# Minibinder substitutions against a DDE-type integrase/transposase/recombinase

The target is a DDE-type integrase/transposase/recombinase from Bacillota.

Target sequence: MYPRKLARNRTVTDSNQLFETDIKYGFIAGEERFFFILSCIDVYDRSIVAFHIGLSCEAKDVASTLQSALMKRQLFEALEKPVIRSDNGPQFVSHAFQQACTSFGVEHERIPQKRRI

Starting binder: SLFAFFAEAFKEQSLDNSKGKSKEDLKVLILGFVQFLEEEEDEDDDPEENRQFYEALREIVKNAKTKEELFQKAQKVVEETPAKAKAKAAAQ

This is the structural model for those sequences.
């Protein structure tokens, strides 16, 4: 079971403090196939730190993407690591992903999914 | 920038890292990636450079005969065309 924390109380003042991760999928009508895009974005500097593109997106893909983001920002040895924010999608509530977050020493914050208008 | 995002995707994710996938699966991944880039274009894009990049990838998808050819040619487009886009993005 995943813990819930109040992201609205955070003050983000610099890069590498809060990463937001999201899964999008698209449909290619001419091919009648779905594809998946996972992004990990630094909320402060708005850069895409890491991503995954594939015909599926499982918890292992999310964990691998998070690992890549931490590597690119050289954060494995940082005193404070970013909080990882996601919605409650099945990949983000999985035990495998929670174990990865614990292993990396990062806090995982889940919020209700937001829809863009 | 979109070209920086695409170039990074090909280098790190490698569309071929989908070992066991068919040529048709790789085709779908490339087309999905192009569609994603078209939907995510931002204010600093160059529409004509983007159009040429997307057209090159779509042409490769249409014409490549094997999975290996498809991947190699798509990778070459990323290495050659994004160099122009990377230079422009880096200048900004």
């Amino acid at each position: 079971m995943y813990p819930r924390k109040l992201a609205r109380n955070r003050t983000v003042t610099d890069s590498n403090q809060l990463f937001e991760t999201d899964i999008k999928y698209g449909f290619i009508a001419g091919e009648e196939r779905f594809f998946f895009i996972l992004s990990c974005i630094d909320v402060y500097d708005r850069s895409i730190v890491a991503f995954h593109i594939g015909l599926s997106c499982e918890a292992k893909d999310v964990a691998s993407t998070l690992q890549s983001a931490l590597m690119k920002r050289q954060l494995f040895e940082a005193l404070e690591k970013p909080v990882i924010r996601s919605d409650n999608g099945p990949q983000f509530v999985s035990h495998a992903f929670q174990q990865a977050c614990t292993s990396f020493g990062v806090e995982h914050e889940r919020i209700p999914q937001k829809r863009r208008i | 920038s979109l070209f920086a995002f695409f170039a990074e995707a090909f280098k790190e994710q490698s569309l071929d890292n989908s070992k066991g996938k068919s040529k048709e699966d790789l085709k779908v991944l490339i087309l999905g990636f192009v569609q994603f880039l078209e939907e995510e274009e931002d204010e600093d894009d160059d529409p004509e450079e983007n159009r040429q990049f997307y057209e090159a990838l779509r042409e490769i998808v249409k014409n490549a005969k094997t999975k290996e050819e498809l991947f190699q040619k798509a990778q070459k487009v990323v290495e050659e065309t994004p160099a122009k886009a990377k230079a422009k993005a880096a200048a900004q």

All structures here are predicted, and every effect on binding is a model's judgement of the interface, not a measurement.

## The surface around target Ile37, Ile48 and Phe51

Changing binder phenylalanine 33 to leucine, in helix 2, leaves the rank about the same. Phe33 only grazes target Ile53, whereas Leu33 rests on target Phe35 and Ile37 in a shifted pose. New packing elsewhere may offset the lost salt bridge from binder Glu40 to target Lys24. The starting binder remains the template, the design on which each mutant is built until one outranks it.

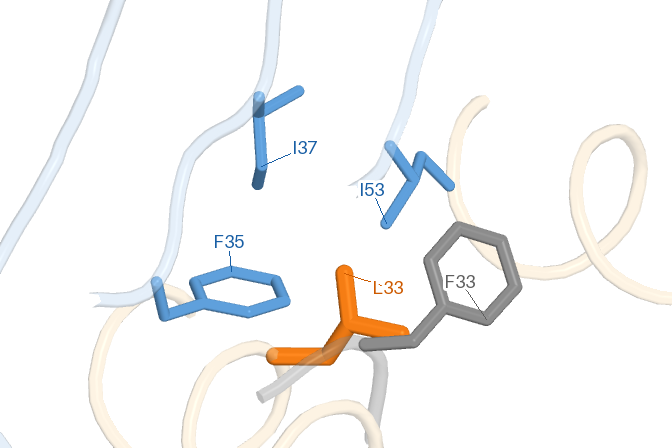
Phenylalanine 33 to leucine, with the old side chain in gray, the new one in orange, and target Phe35, Ile37 and Ile53 in blue. Here and below, any dashes link polar atoms that lie close in one sampled model; the description keeps to bonds found in a majority of the models.

A mutant combining glutamate 8 to tyrosine in helix 1 with glycine 32 to leucine in helix 2 ranks lower. In the template, Glu8 has no steady partner and Gly32 lies just within reach of target Ile28 and Phe35. Leucine may crowd that spot, but the mutant cannot be placed reliably, and neither substitution can be singled out.

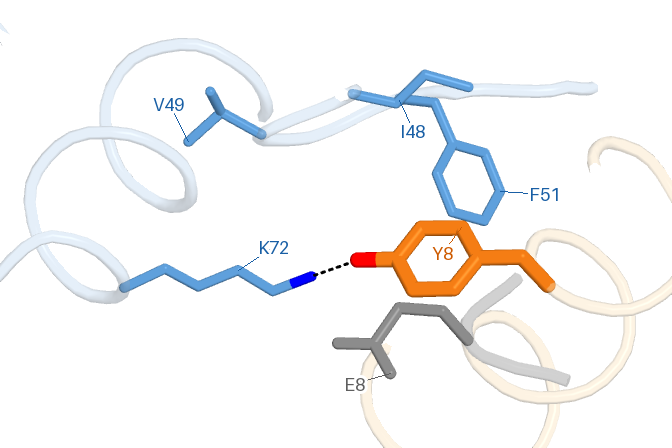
Glutamate 8 to tyrosine, with target Ile48, Val49, Phe51 and Lys72.

With glutamate 8 to glutamine, the binder ranks about level with the template. Unlike the glutamate, Gln8 hydrogen bonds to the backbone of target Ile48 and lies against Ile48 and Phe51. However, the pose shifts, and binder Gln13 and Lys27 lose a hydrogen bond and a salt bridge, respectively, so the changes may cancel.

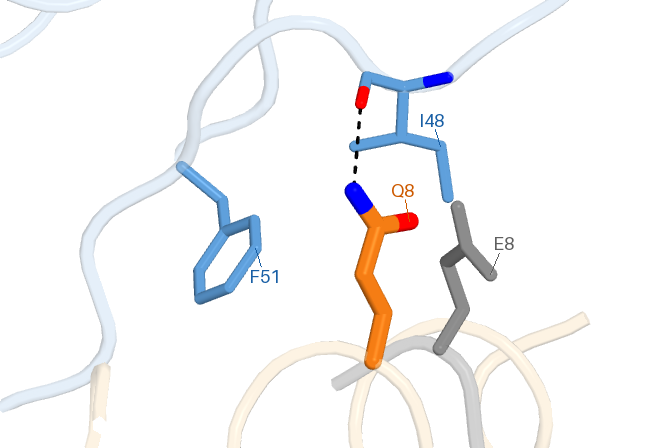
Glutamate 8 to glutamine beside target Ile48 and Phe51, with the old binder laid onto the new pose.

Phenylalanine 5 to glutamine, in helix 1, gives a better predicted binder. Phe5 leans on target Ile48 and Phe51, while Gln5 fits against target Ser47 and Ile48 and hydrogen bonds to the Ile48 backbone. An amide can pair with exposed backbone as a phenyl ring cannot, which may explain the gain. Binder Phe10 and Gln13 also pick up contacts with target Ile53. This mutant becomes the template.

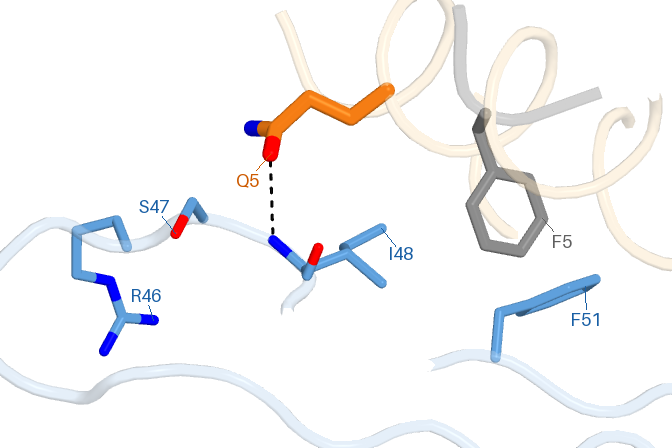
Phenylalanine 5 to glutamine, with target Arg46, Ser47, Ile48 and Phe51.

## Helices 1 and 2 along the target's strands and loops

Together, phenylalanine 6 to glycine and glutamine 35 to glutamate are predicted to destabilize the complex. Binder Phe6 covers target Ile48 and Phe51, and binder Gln35 meets target Phe35 and hydrogen bonds to the Phe27 backbone. Both replacements make only glancing contacts, so either loss could be responsible.

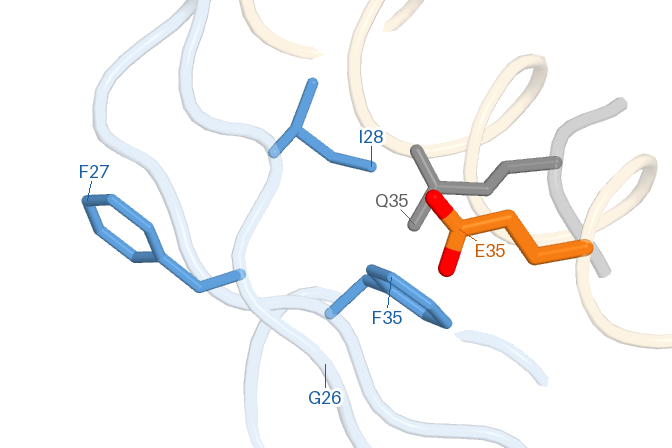
Glutamine 35 to glutamate, with target Gly26, Phe27, Ile28 and Phe35.

Shortening glutamine 13 to asparagine, in helix 1, makes little difference to the rank. Gln13 touches target His52 and hydrogen bonds to the Ile53 backbone. Asn13 holds neither contact, which suggests that they contribute little.

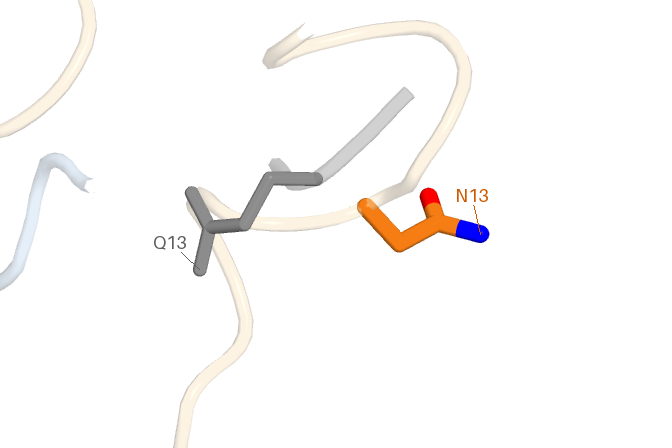
Glutamine 13 to asparagine, with the old binder laid onto the new pose and no target residue near enough to draw.

The glutamine 5 to tryptophan mutant ranks far lower. The indole still reaches target Ile48 but gives up the backbone hydrogen bond and the Ser47 contact. Binder Phe6, Phe10 and Leu31 each lose packing too, suggesting that the bulky ring disturbs the fit well beyond its own site.

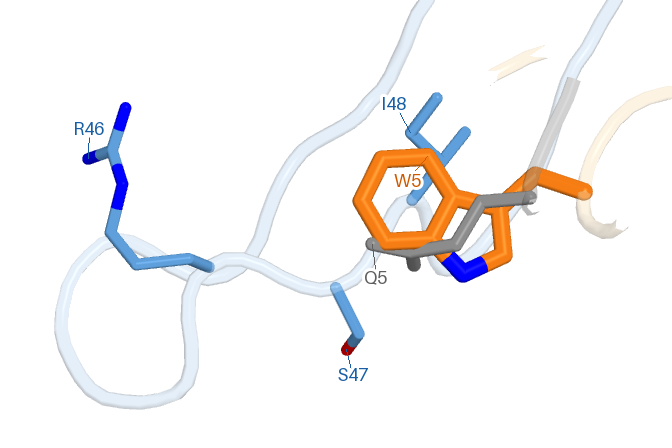
Glutamine 5 to tryptophan, with target Arg46, Ser47 and Ile48.

In helix 2, leucine 31 to tryptophan makes a poorer predicted binder. Leu31 sits against target Ile28 and Glu31, while Trp31 keeps only Ile28. The larger, flat side chain appears to fit this edge less well.

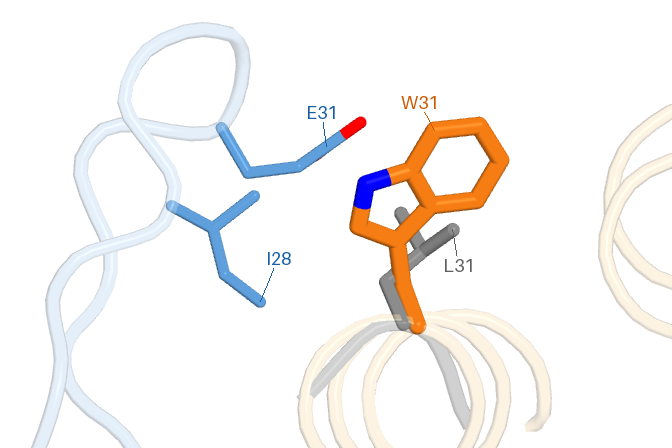
Leucine 31 to tryptophan, with target Ile28 and Glu31.

Changing glutamine 5 to tyrosine lowers the rank. Tyr5 stays on target Ile48 but hydrogen bonds to target Ser39 in place of the Ile48 backbone. The pose shifts, giving binder Leu2 and Phe36 new contacts while Phe6 and Phe10 lose theirs. Like the other aromatic residues tried here, tyrosine seems less suited to this target loop than glutamine.

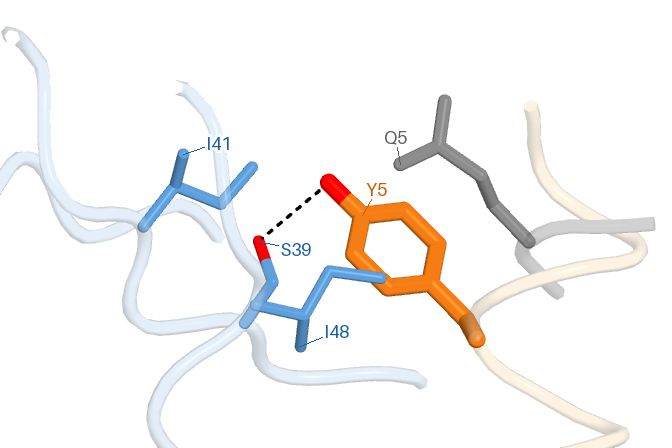
Glutamine 5 to tyrosine near target Ser39, Ile41 and Ile48, with the old binder laid onto the new pose.

Phenylalanine 36 to serine, in helix 2, is predicted to destabilize the complex. The ring lies across target Lys24 and Ile37, whereas serine merely brushes target Phe35. A small polar group probably leaves the isoleucine and the lysine's hydrocarbon stem poorly covered.

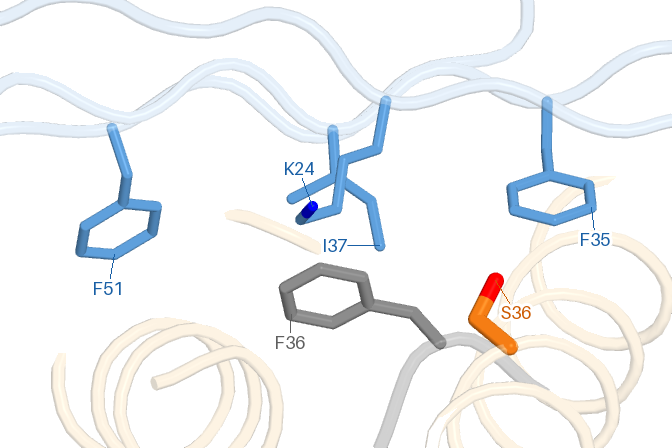
Phenylalanine 36 to serine, with target Lys24, Phe35, Ile37 and Phe51.

Pairing glutamine 5 to asparagine with valine 28 to serine yields a poorer predicted binder. The shorter Asn5 touches target Ile48 without the backbone hydrogen bond. In helix 2, Ser28 trades valine's packing against target Glu31, Arg33 and Leu55 for hydrogen bonds to the first two. The new bonds apparently fail to repay the losses, though the two substitutions cannot be weighed separately.

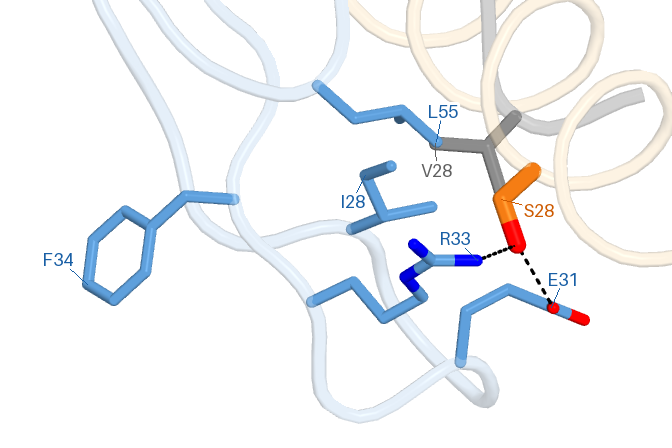
Valine 28 to serine, with target Ile28, Glu31, Arg33, Phe34 and Leu55.

Glutamine 13 to serine leaves the rank essentially unchanged. The contacts with target His52 and the Ile53 backbone disappear, as they do with asparagine, again suggesting that they are dispensable. The template keeps Gln13.

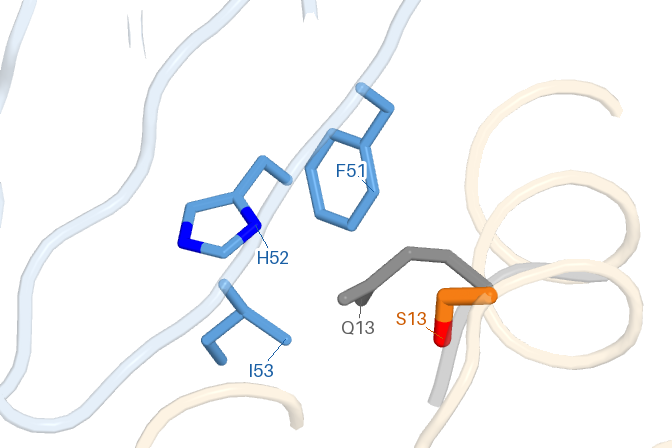
Glutamine 13 to serine, with target Phe51, His52 and Ile53.

## The patch at target Phe35, Ile37 and Ile53

Glycine 32 to serine is predicted to destabilize the complex greatly. Gly32 makes only faint contact with target Ile28, Phe35 and Ile53, while serine presses against Phe35. The contacts alone do not explain so large a drop. Helix 2 may pass too close to this hydrophobic patch to accept a side chain, which also fits the earlier mutant containing Leu32.

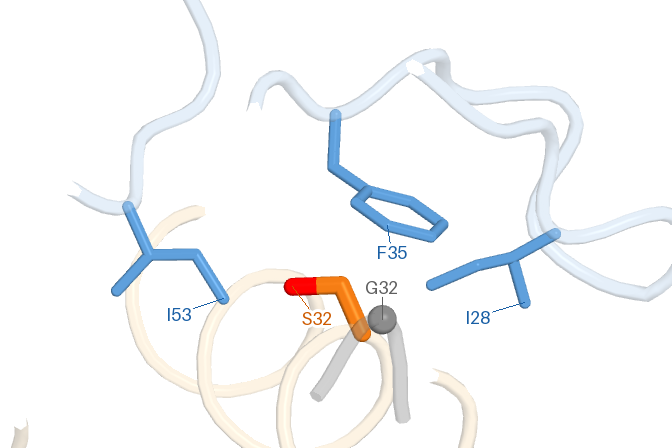
Glycine 32 to serine, with target Ile28, Phe35 and Ile53.

With phenylalanine 36 to glutamine, the binder ranks far lower. Gln36 retains target Ile37 but loses target Lys24, and binder Gln5, Phe6 and Phe10 each shed a contact. Taken with the serine result at position 36, this suggests that the site needs a large nonpolar surface.

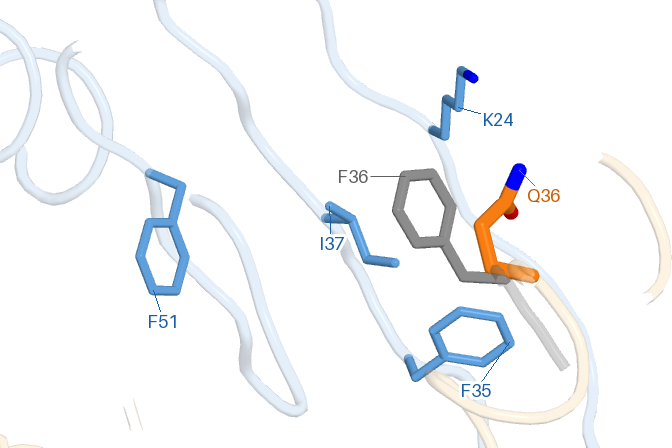
Phenylalanine 36 to glutamine, with target Lys24, Phe35, Ile37 and Phe51.

Serine 14 to valine, in helix 1, is predicted to stabilize the complex. Ser14 has no lasting target contact, and Val14 just reaches target Ile53. Extra nonpolar surface may help, but so light a touch hardly explains the gain, especially as binder Leu31 loses target Glu31 and binder Gln35 loses its backbone hydrogen bond. Val14 joins Gln5 in the template.

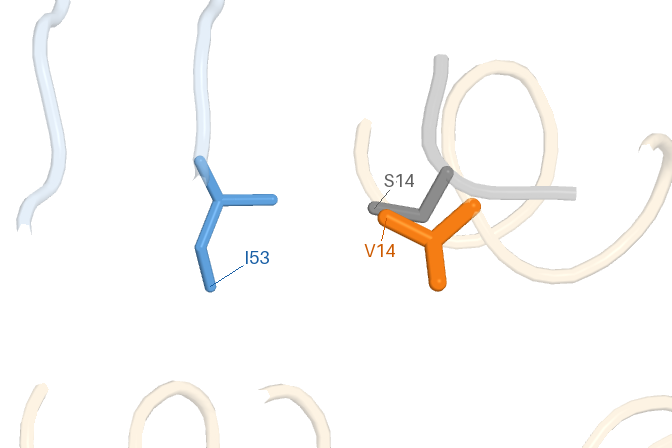
Serine 14 to valine, with target Ile53.

## The charged edge and the hydrophobic centre

The mutant carrying glutamate 24 to lysine in helix 2 and phenylalanine 71 to arginine in helix 4 ranks higher. Binder Glu24 only skims target Arg33, its replacement has no steady partner, and position 71 makes no steady target contact in either form. Glu24 lies near target Glu31 in the starting model, so relief of charge repulsion is plausible, but neither substitution is tested alone. Both enter the template.

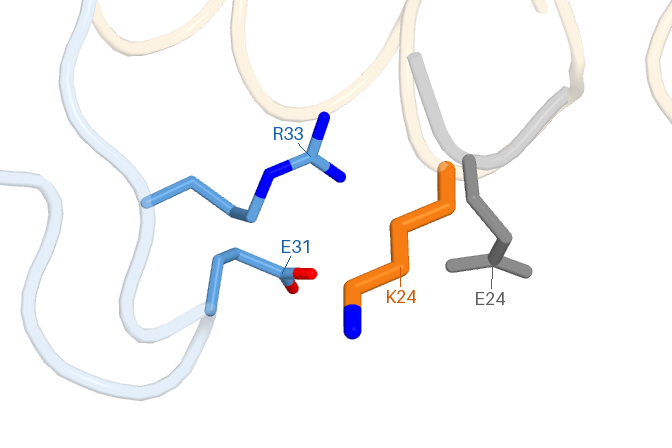
Glutamate 24 to lysine, with target Glu31 and Arg33.

Leucine 2 to valine with phenylalanine 33 to aspartate gives a far poorer predicted binder. In the template, Leu2 rests on target Ile48 and Phe33 on target Phe51. The mutant has no reliable pose to compare. A carboxylate beside that hydrophobic surface could be costly where leucine is tolerated, though the shorter Val2 may also contribute.

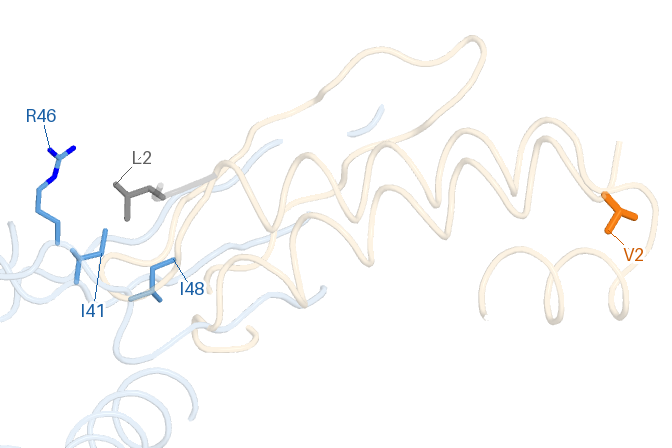
Leucine 2 to valine near target Ile41, Arg46 and Ile48, with the mutant laid onto the template's pose.

Combining glutamine 5 to glycine with leucine 29 to methionine lowers the rank sharply. Gln5 now hydrogen bonds to the backbone of target Arg46 and Ile48, and glycine loses both bonds. In helix 2, Leu29 spans target Ile53, Gly54 and Leu55, while Met29 keeps only Ile53. Either loss may matter, as may glycine's weak preference for helices.

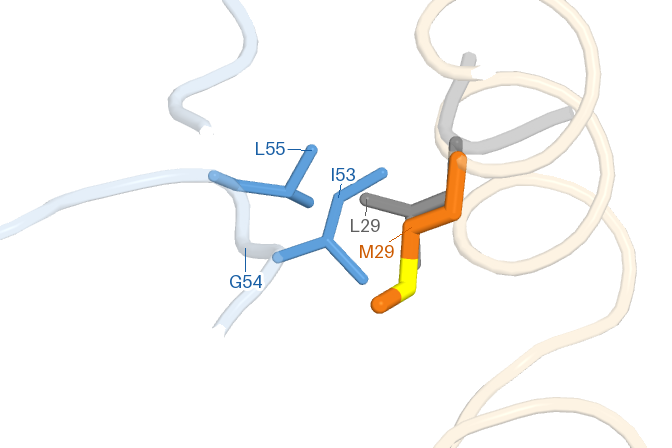
Leucine 29 to methionine, with target Ile53, Gly54 and Leu55.

Alanine 9 to leucine and phenylalanine 36 to proline are together predicted to destabilize the complex. In helix 1, Leu9 keeps alanine's contact with target Phe51 and adds Ile48. Pro36 meets target Phe35 in place of Lys24 and Ile37, and may distort helix 2. Losing the ring fits the other results at position 36, but the effect of Leu9 alone is unknown.

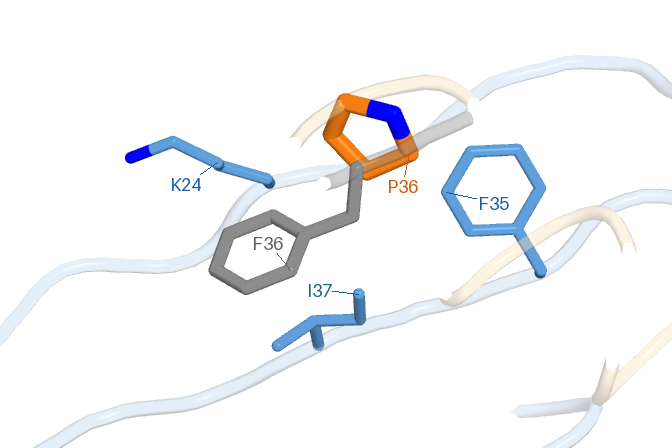
Phenylalanine 36 to proline, with target Lys24, Phe35 and Ile37.

## The whole interface

The best design ranks far higher than the start and has a confidently predicted interface. It carries phenylalanine 5 to glutamine, serine 14 to valine, glutamate 24 to lysine and phenylalanine 71 to arginine.

Best design: SLFAQFAEAFKEQVLDNSKGKSKKDLKVLILGFVQFLEEEEDEDDDPEENRQFYEALREIVKNAKTKEELRQKAQKVVEETPAKAKAKAAAQ

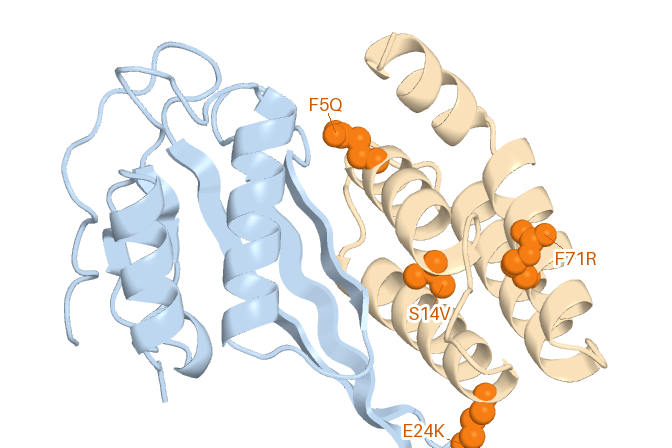
The whole complex, with the target in pale blue, the binder in pale orange and the side chains that differ from the start as orange spheres.

The predictions favor two helices that cover the target's hydrophobic strands, with polar contacts at the edges. Single substitutions give the clearest preferences in the binder: glutamine at 5 to pair with the target's loop backbone, glycine at 32 where the fit appears close, and phenylalanine at 36 over target Lys24 and Ile37. They also favor valine over serine at 14 and leucine over tryptophan at 31.

Paired substitutions give weaker support for keeping binder Leu2, Phe6, Val28, Leu29 and Phe33 nonpolar, for retaining Gln35, and for lysine at 24 together with arginine at 71. Binder Asp25, Lys27 and Glu40 form modelled salt bridges to target Arg33, Glu31 and Lys24, respectively, though none is varied directly. Binder position 13 tolerates shorter polar residues.

The predictions argue against aromatic rings at binder position 5, polar replacements at 36, even a side chain as small as serine's at 32 and, less certainly, a negative charge at 33.